# Designing a minibinder against YhbY

The target is the ribosome assembly RNA-binding protein YhbY from Eubacteriales.

Target sequence: MAINGNQRAYLRAEANSLDSLLHIGKDDVNENIITELDNLLRTRELVKVTVLKTNTTPIKELANDLAEKTAADIVQVIGRKFVLYKFSEELAKKGKTIYNL

Starting minibinder: SILRRMRPFLDPETYRDFRRGYYYYLLRREYGDPALRPYSEREARESLQDLKDIIEQLGEYAEEMGVSPDLMRELVRIAREI

In silico complex, binder last:
């Protein structure tokens, strides 16, 4: 289920102050990175990723690939950073979801 | 200025990349003859490409982010000149 434009704008504003929690280098798209990103999305819901200049994959292509593999929504792709969002069922069960969508 | 108007739309690291590319853009315009430029074209190339990439990506989100049409037109002109 895709987030709409108003939801993206809200999440984009929230993301401006985030630090990158994941950095992707030359050889980094593998099962370990996907697992780490899944864990970050499960516990944080909104995750900023930096793609290091040693990685030559187009940033938008990498963002689309990882969003698909984690079933996340793309919030933003600007510069060498992208932001993903995924609703956390785990946090929801505890009443601890972070973003009011 | 372009730099001041762009600051609220970019995180600090992306803004530094934007600013560096923009300074190279201005220097290249000031010194048309490559032989007179106070920097190597190799050093400028990556920074100018970063600037161009940021501008093109911004175009996709400009309305939702609140980037004015006038500012976006200035940015597109810059990207075309790179």
């Amino acid at each position: 289920m895709a987030i709409n434009g108003n939801q993206r704008a809200y999440l984009r504003a929230e993301a401006n102050s985030l630090d990158s929690l994941l950095h992707i280098g030359k050889d980094d798209v593998n099962e370990n990175i996907i697992t780490e990103l899944d864990n970050l999305l499960r516990t944080r819901e909104l995750v900023k990723v930096t793609v290091l200049k040693t990685n030559t994959t187009p940033i938008k292509e990498l963002a689309n690939d990882l969003a698909e593999k984690t079933a996340a929504d793309i919030v933003q792709v600007i510069g060498r950073k992208f932001v993903l969002y995924k609703f956390s069922e785990e946090l929801a069960k505890k009443g601890k979801t972070i973003y009011n969508l | 200025s372009i730099l001041r108007r762009m600051r609220p739309f970019l995180d600090p690291e992306t803004y530094r990349d934007f600013r560096r590319g923009y300074y190279y853009y201005l220097l290249r315009r000031e010194y048309g003859d490559p032989a007179l430029r106070p920097y190597s074209e190799r050093e400028a190339r990556e920074s100018l490409q970063d600037l161009k990439d940021i501008i093109e990506q911004l175009g996709e989100y400009a309305e939702e982010m609140g980037v004015s049409p006038d500012l976006m037109r200035e940015l597109v002109r810059i990207a075309r000149e790179i």

All structures and outcomes described here are computed predictions, not laboratory measurements.

1. Changing binder glutamate 64 to aspartate is predicted to be neutral. On the binder's fourth helix, Glu64 forms a salt bridge with target Arg8, whereas the shorter Asp64 pairs with target Arg12 and rests against Ala9. One ion pair appears to stand in for the other. The starting sequence remains the best design so far.

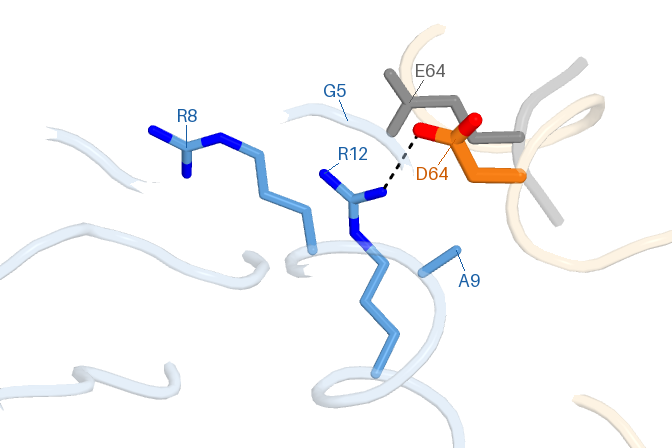
Glutamate 64 to aspartate near target Arg8 and Arg12, with the old side chain in gray, the new one in orange and target residues in blue. Here and below, any dashes link polar atoms that lie close in one sampled model; the text counts only contacts that most of the models share.

2. Substituting binder glutamine 57 to lysine is strongly disfavored by the calculation. Gln57, also on helix 4, lies against target Ile78 and hydrogen bonds to the backbone of Gly79. With lysine, no reliable complex emerges, which suggests that this site is sensitive to the side chain it receives. Gln57 stays.

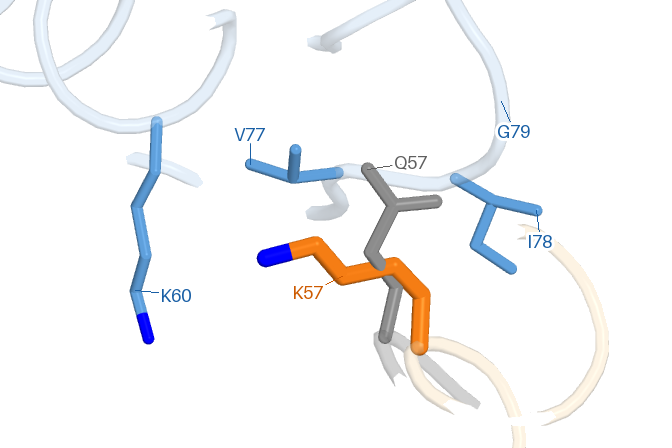
Glutamine 57 to lysine, with target Lys60, Val77, Ile78 and Gly79.

3. The variant taking binder methionine 65 to glutamate is expected to leave affinity about the same. Met65, on helix 4, touches target Arg12 and Ile78, while Glu65 gives up Ile78 and forms a salt bridge with Arg12. Binder Leu10 moves against Ile78, but binder Tyr61 loses its packing with target Val77 and Ile78. Gains and losses may cancel, and the substitution is not kept.

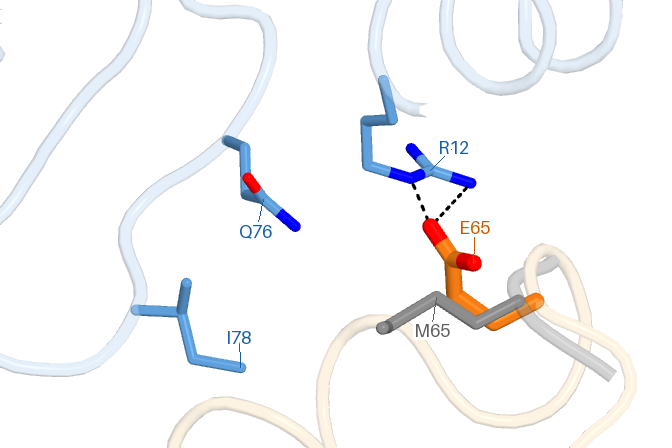
Methionine 65 to glutamate, with target Arg12, Gln76 and Ile78.

4. This variant combines binder leucine 10 to alanine, glutamine 57 to arginine, tyrosine 61 to phenylalanine and glutamate 64 to phenylalanine, and it is predicted to weaken binding greatly. Originally, Leu10 grazes target Ile78 from a loop, and Tyr61 lies across target residues 76 to 78, hydrogen bonding to the Val77 backbone. Phenylalanine lacks both the hydroxyl of Tyr61 and the charge with which Glu64 pairs with target Arg8, and position 57 is disturbed too. The complex cannot be modelled with confidence, so blame cannot be assigned, and all four are dropped.

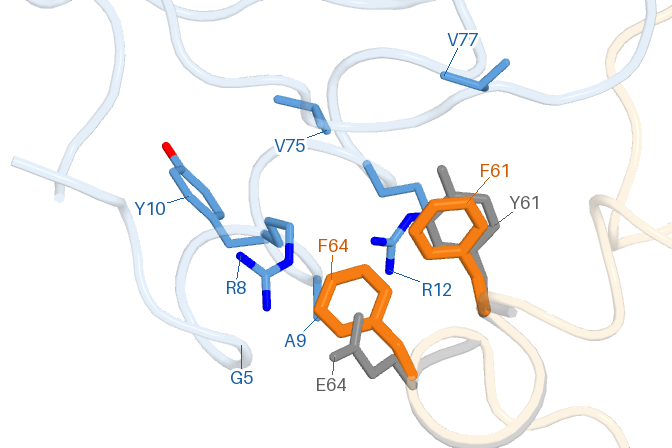
Tyrosine 61 to phenylalanine and glutamate 64 to phenylalanine, laid onto the earlier design's pose, near target Arg8, Arg12, Val75 and Val77.

5. Binder glutamine 57 to phenylalanine is computed to be highly unfavorable. An aromatic ring might seem a good partner for target Ile78, but its bulk may not fit, and it cannot replace the hydrogen bond to the Gly79 backbone. No dependable binding arrangement is found, and glutamine is retained.

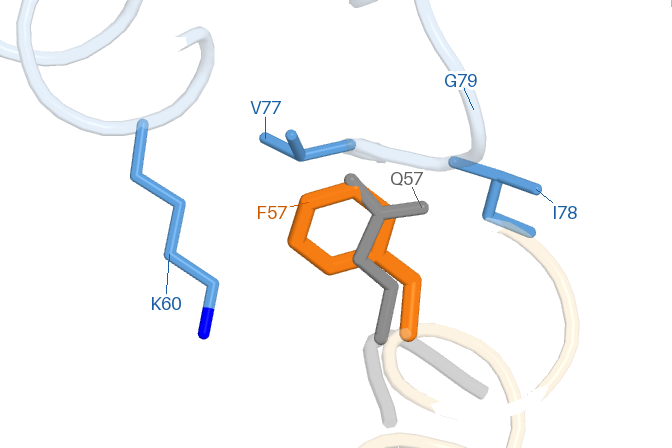
Glutamine 57 to phenylalanine, with target Lys60, Val77, Ile78 and Gly79.

6. Shortening binder glutamate 13 to aspartate makes no appreciable difference to predicted binding. From helix 2, either acid lies against target Lys81 and forms a salt bridge with it, so charge probably matters more than reach. Elsewhere, binder Tyr61 trades packing on target Val77 for Arg12, and binder Glu64 loses its bridge to target Arg8. Glu13 is kept.

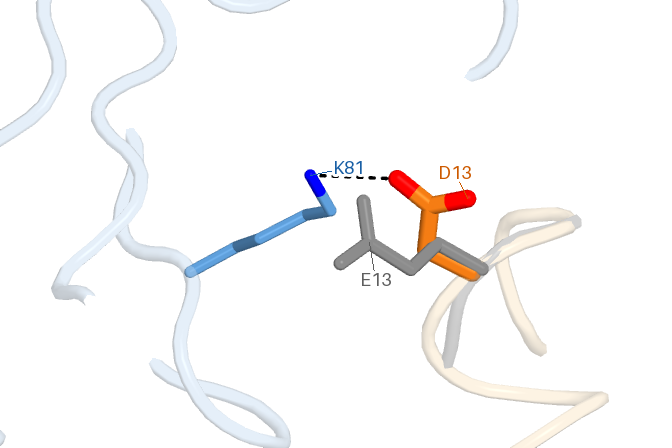
Glutamate 13 to aspartate, beside target Lys81.

7. Lengthening binder aspartate 50 to glutamate is predicted to be neutral. This helix 4 position forms a salt bridge with Lys53, in a target loop, both before and after the substitution. The flexible lysine can presumably accommodate either length, and the starting sequence is still the best design so far.

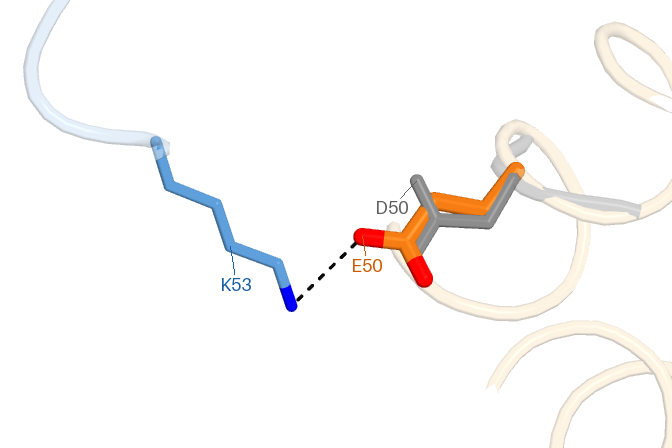
Aspartate 50 to glutamate, beside target Lys53.

8. Changing binder glutamine 57 to aspartate is predicted to strengthen binding. Asp57 preserves the contact with target Ile78 and the hydrogen bond to the Gly79 backbone, while adding packing on Val77 and a salt bridge to Lys60. The short acid seems to satisfy the backbone and the lysine at once, outweighing a lost bridge between binder Asp11 and target Lys48. This becomes the best design so far.

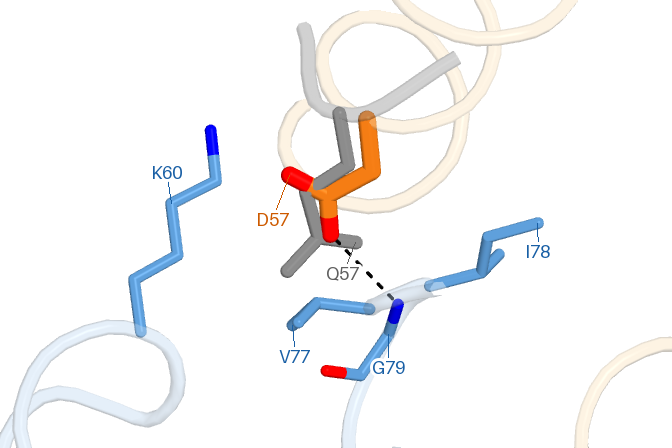
Glutamine 57 to aspartate, with target Lys60, Val77, Ile78 and Gly79.

9. Extending binder aspartate 57 to glutamate is expected to reduce affinity sharply. The charge that pairs with target Lys60 is unchanged, yet no credible complex results. Length alone is not the explanation, since the similarly sized glutamine is tolerated. The carboxylate may need precise placement between Lys60 and the target's Gly79 backbone, though the contacts cannot confirm this. Asp57 stays.

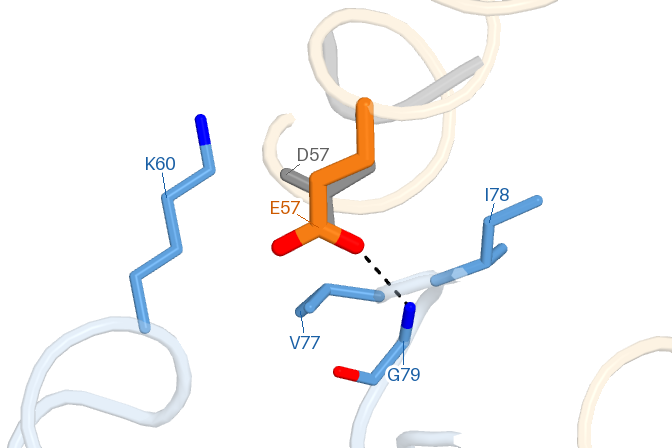
Aspartate 57 to glutamate, with target Lys60, Val77, Ile78 and Gly79.

10. The substitution of binder leucine 58 to phenylalanine is favored by the calculation. Both side chains only brush target Ile78 from helix 4, so direct contact does not explain the gain. Binder Asp11 recovers its bridge to target Lys48, and binder Tyr61 gains packing on target Arg12, while binder Met65 leaves Ile78. The ring may subtly alter how the binder sits. Phe58 joins Asp57 in the best design so far.

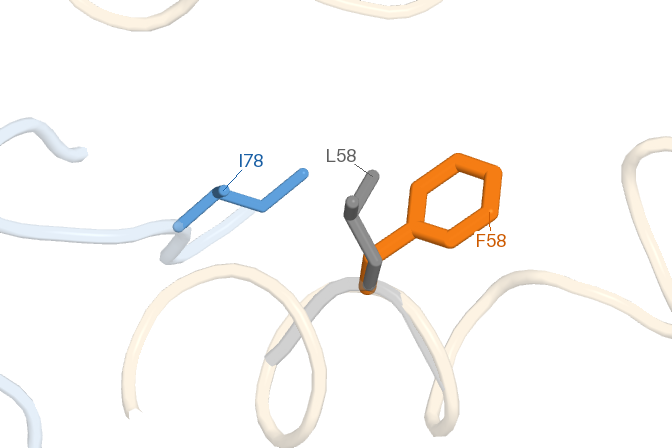
Leucine 58 to phenylalanine, beside target Ile78.

11. Binder methionine 65 to glutamine is computed to have little effect on binding. Met65 by now makes only glancing contact with target Arg12, whereas Gln65 hydrogen bonds to it and touches Ala9. Binder Leu10 also settles against target Ile78. The new hydrogen bond may only repay the cost of shedding water from the polar groups, and the variant is not adopted.

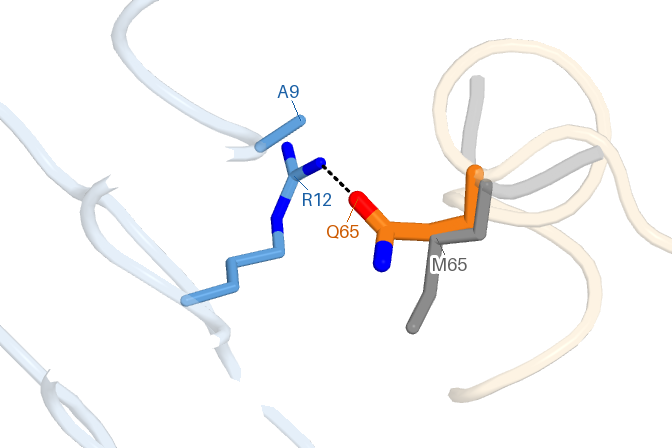
Methionine 65 to glutamine, with target Ala9 and Arg12.

12. Together, binder phenylalanine 9 to asparagine, aspartate 11 to histidine, glutamate 13 to glutamine and isoleucine 54 to methionine are predicted to be severely deleterious. Beforehand, Phe9 on helix 1 skims target Asn16, and Ile54 on helix 4 skims target Ile78 and Gly79. The loop residue Asp11 pairs with target Lys48, and Glu13 with target Lys81. Removing both acids is a plausible cause, but the variant yields no trustworthy structure and no substitution is isolated. None is kept.

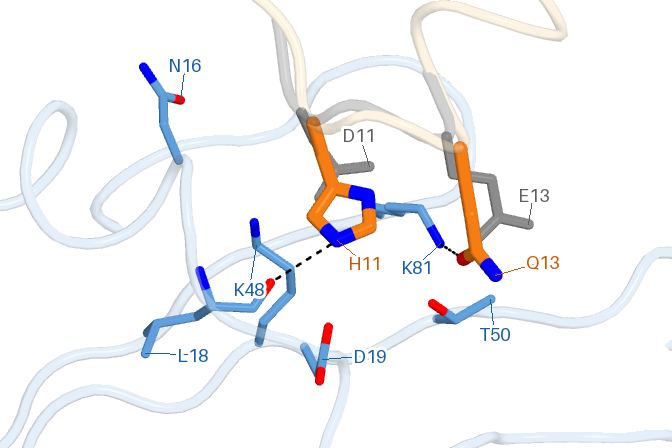
Aspartate 11 to histidine and glutamate 13 to glutamine, near target Asn16, Lys48 and Lys81.

13. Reversing a charge with binder arginine 73 to glutamate is predicted to be neutral. The position lies on helix 5, and neither side chain makes lasting contact with the target. Negative charge away from the interface seems to add little, so Arg73 remains.

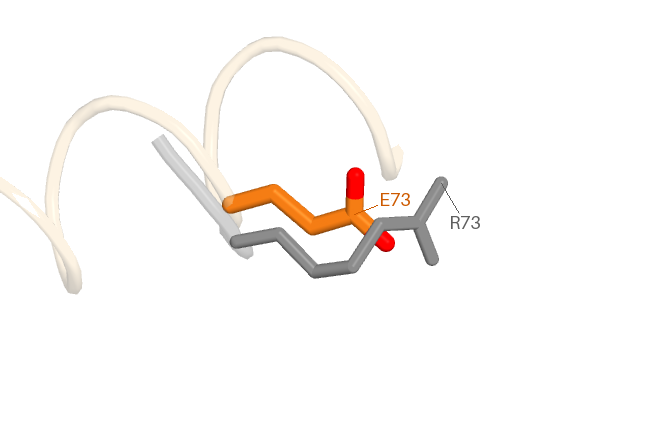
Arginine 73 to glutamate, with no target residue close enough to be drawn.

14. A variant carrying binder phenylalanine 9 to tyrosine, leucine 26 to glutamine, methionine 65 to glutamine and leucine 71 to phenylalanine is expected to enhance affinity. Tyr9 keeps a light touch on target Asn16 and adds one on Gln76, while Gln65 again hydrogen bonds to target Arg12. Positions 26 and 71, on helices 2 and 5, have no persistent target contact before or after. Binder Leu10 gains packing on target Ile78, and binder Glu64 on target Gly5. Gln65 alone was computed to be neutral, so the credit goes to the combination, and all four enter the best design so far.

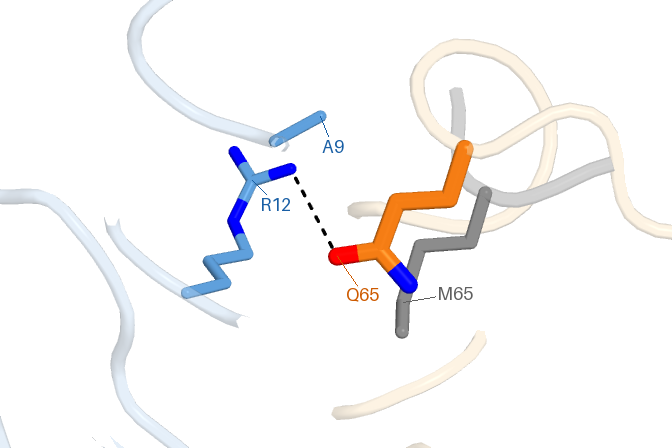
Methionine 65 to glutamine within the combined variant, with target Ala9 and Arg12.

15. Switching binder glutamate 64 to lysine is strongly disfavored by the calculation. Glu64 now rests on target Gly5 and bridges both Arg8 and Arg12, whereas Lys64 hardly reaches Arg12. The bridge from binder Asp57 to target Lys60 also disappears. Repulsion from the arginines probably compounds the loss of the ion pairs, and the substitution is discarded.

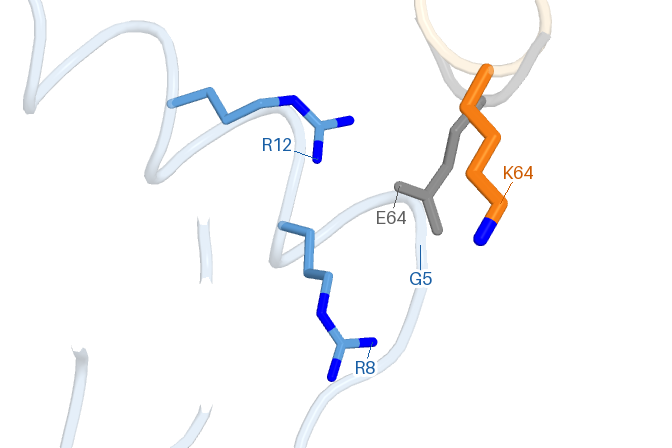
Glutamate 64 to lysine, with target Gly5, Arg8 and Arg12.

16. Changing binder glutamine 65 to lysine is predicted to weaken binding. The hydrogen bond to target Arg12 gives way to a faint contact with Asn16. Among other shifts, the backbone of binder Pro8 loses its hydrogen bond to Asn16, binder Leu10 leaves target Ile78, and binder Arg20 approaches the like-charged target Lys53. Since methionine, glutamate and glutamine are all tolerated, positive charge beside Arg12 is the likely problem. Gln65 is retained.

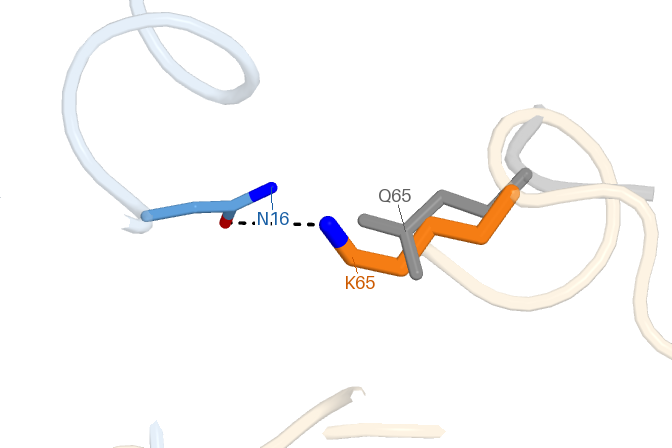
Glutamine 65 to lysine near target Asn16, with the old binder laid onto the new pose.

17. Binder glutamate 64 to glutamine is computed to be unfavorable. The amide replaces the salt bridges to target Arg8 and Arg12 with a hydrogen bond to Arg12, which binder Gln65 then loses. A new bridge from binder Asp11 to target Lys81 does not appear to compensate. With aspartate tolerated and lysine worse still, this position seems to need negative charge. Glu64 stays.

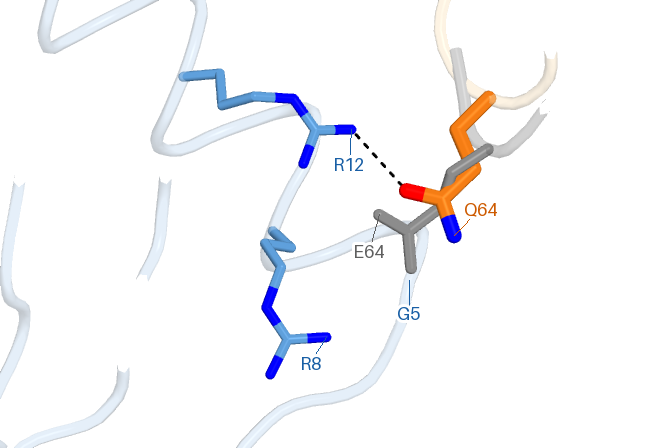
Glutamate 64 to glutamine, with target Gly5, Arg8 and Arg12.

18. Enlarging binder aspartate 57 to tryptophan is expected to reduce affinity drastically. The indole cannot form a salt bridge with target Lys60 and is probably too bulky for the site beside Ile78 and Gly79. No convincing complex is obtained, and aspartate is kept.

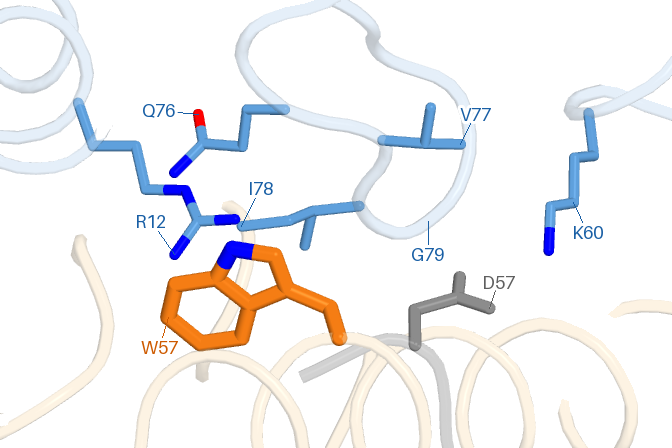
Aspartate 57 to tryptophan, with target Arg12, Lys60, Gln76, Val77, Ile78 and Gly79.

The best design overall is variant 14, which differs from the start by Tyr9, Gln26, Asp57, Phe58, Gln65 and Phe71. Its interface is modelled with confidence, and it is predicted to bind far better than the starting minibinder.

Final sequence: SILRRMRPYLDPETYRDFRRGYYYYQLRREYGDPALRPYSEREARESLQDLKDIIEDFGEYAEEQGVSPDFMRELVRIAREI

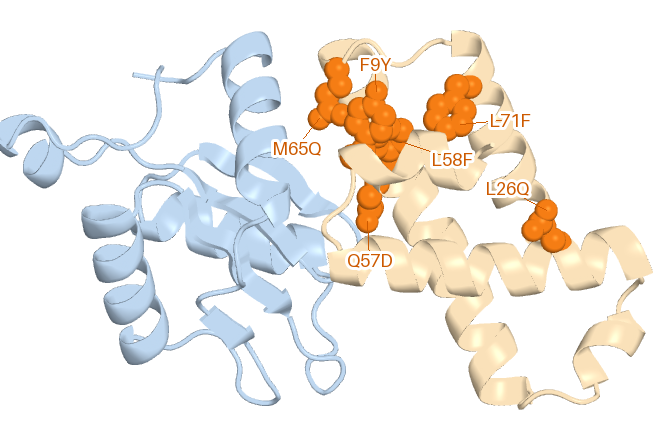
The final complex, with the target in pale blue, the binder in pale orange and side chains that differ from the start as orange spheres.

The predictions favor a binder that covers target Ile78 with hydrophobic side chains and meets the surrounding lysines and arginines with acids. Binder Leu10, Phe58 and Tyr61 supply the cover, and Tyr61 also hydrogen bonds to the target's Val77 backbone. Binder position 57 is the most selective of those tried, preferring an aspartate that reaches both target Lys60 and the Gly79 backbone. Position 64 favors an acid facing target Arg8 and Arg12, while position 65 accepts a neutral or acidic side chain. Binder Asp11, Glu13 and Glu60 pair with target Lys48, Lys81 and Lys60, respectively, and either acid serves at 13.

The calculations argue against lysine at binder positions 57, 64 or 65, against aromatic rings or even glutamate at 57, and against removing the charge at 64.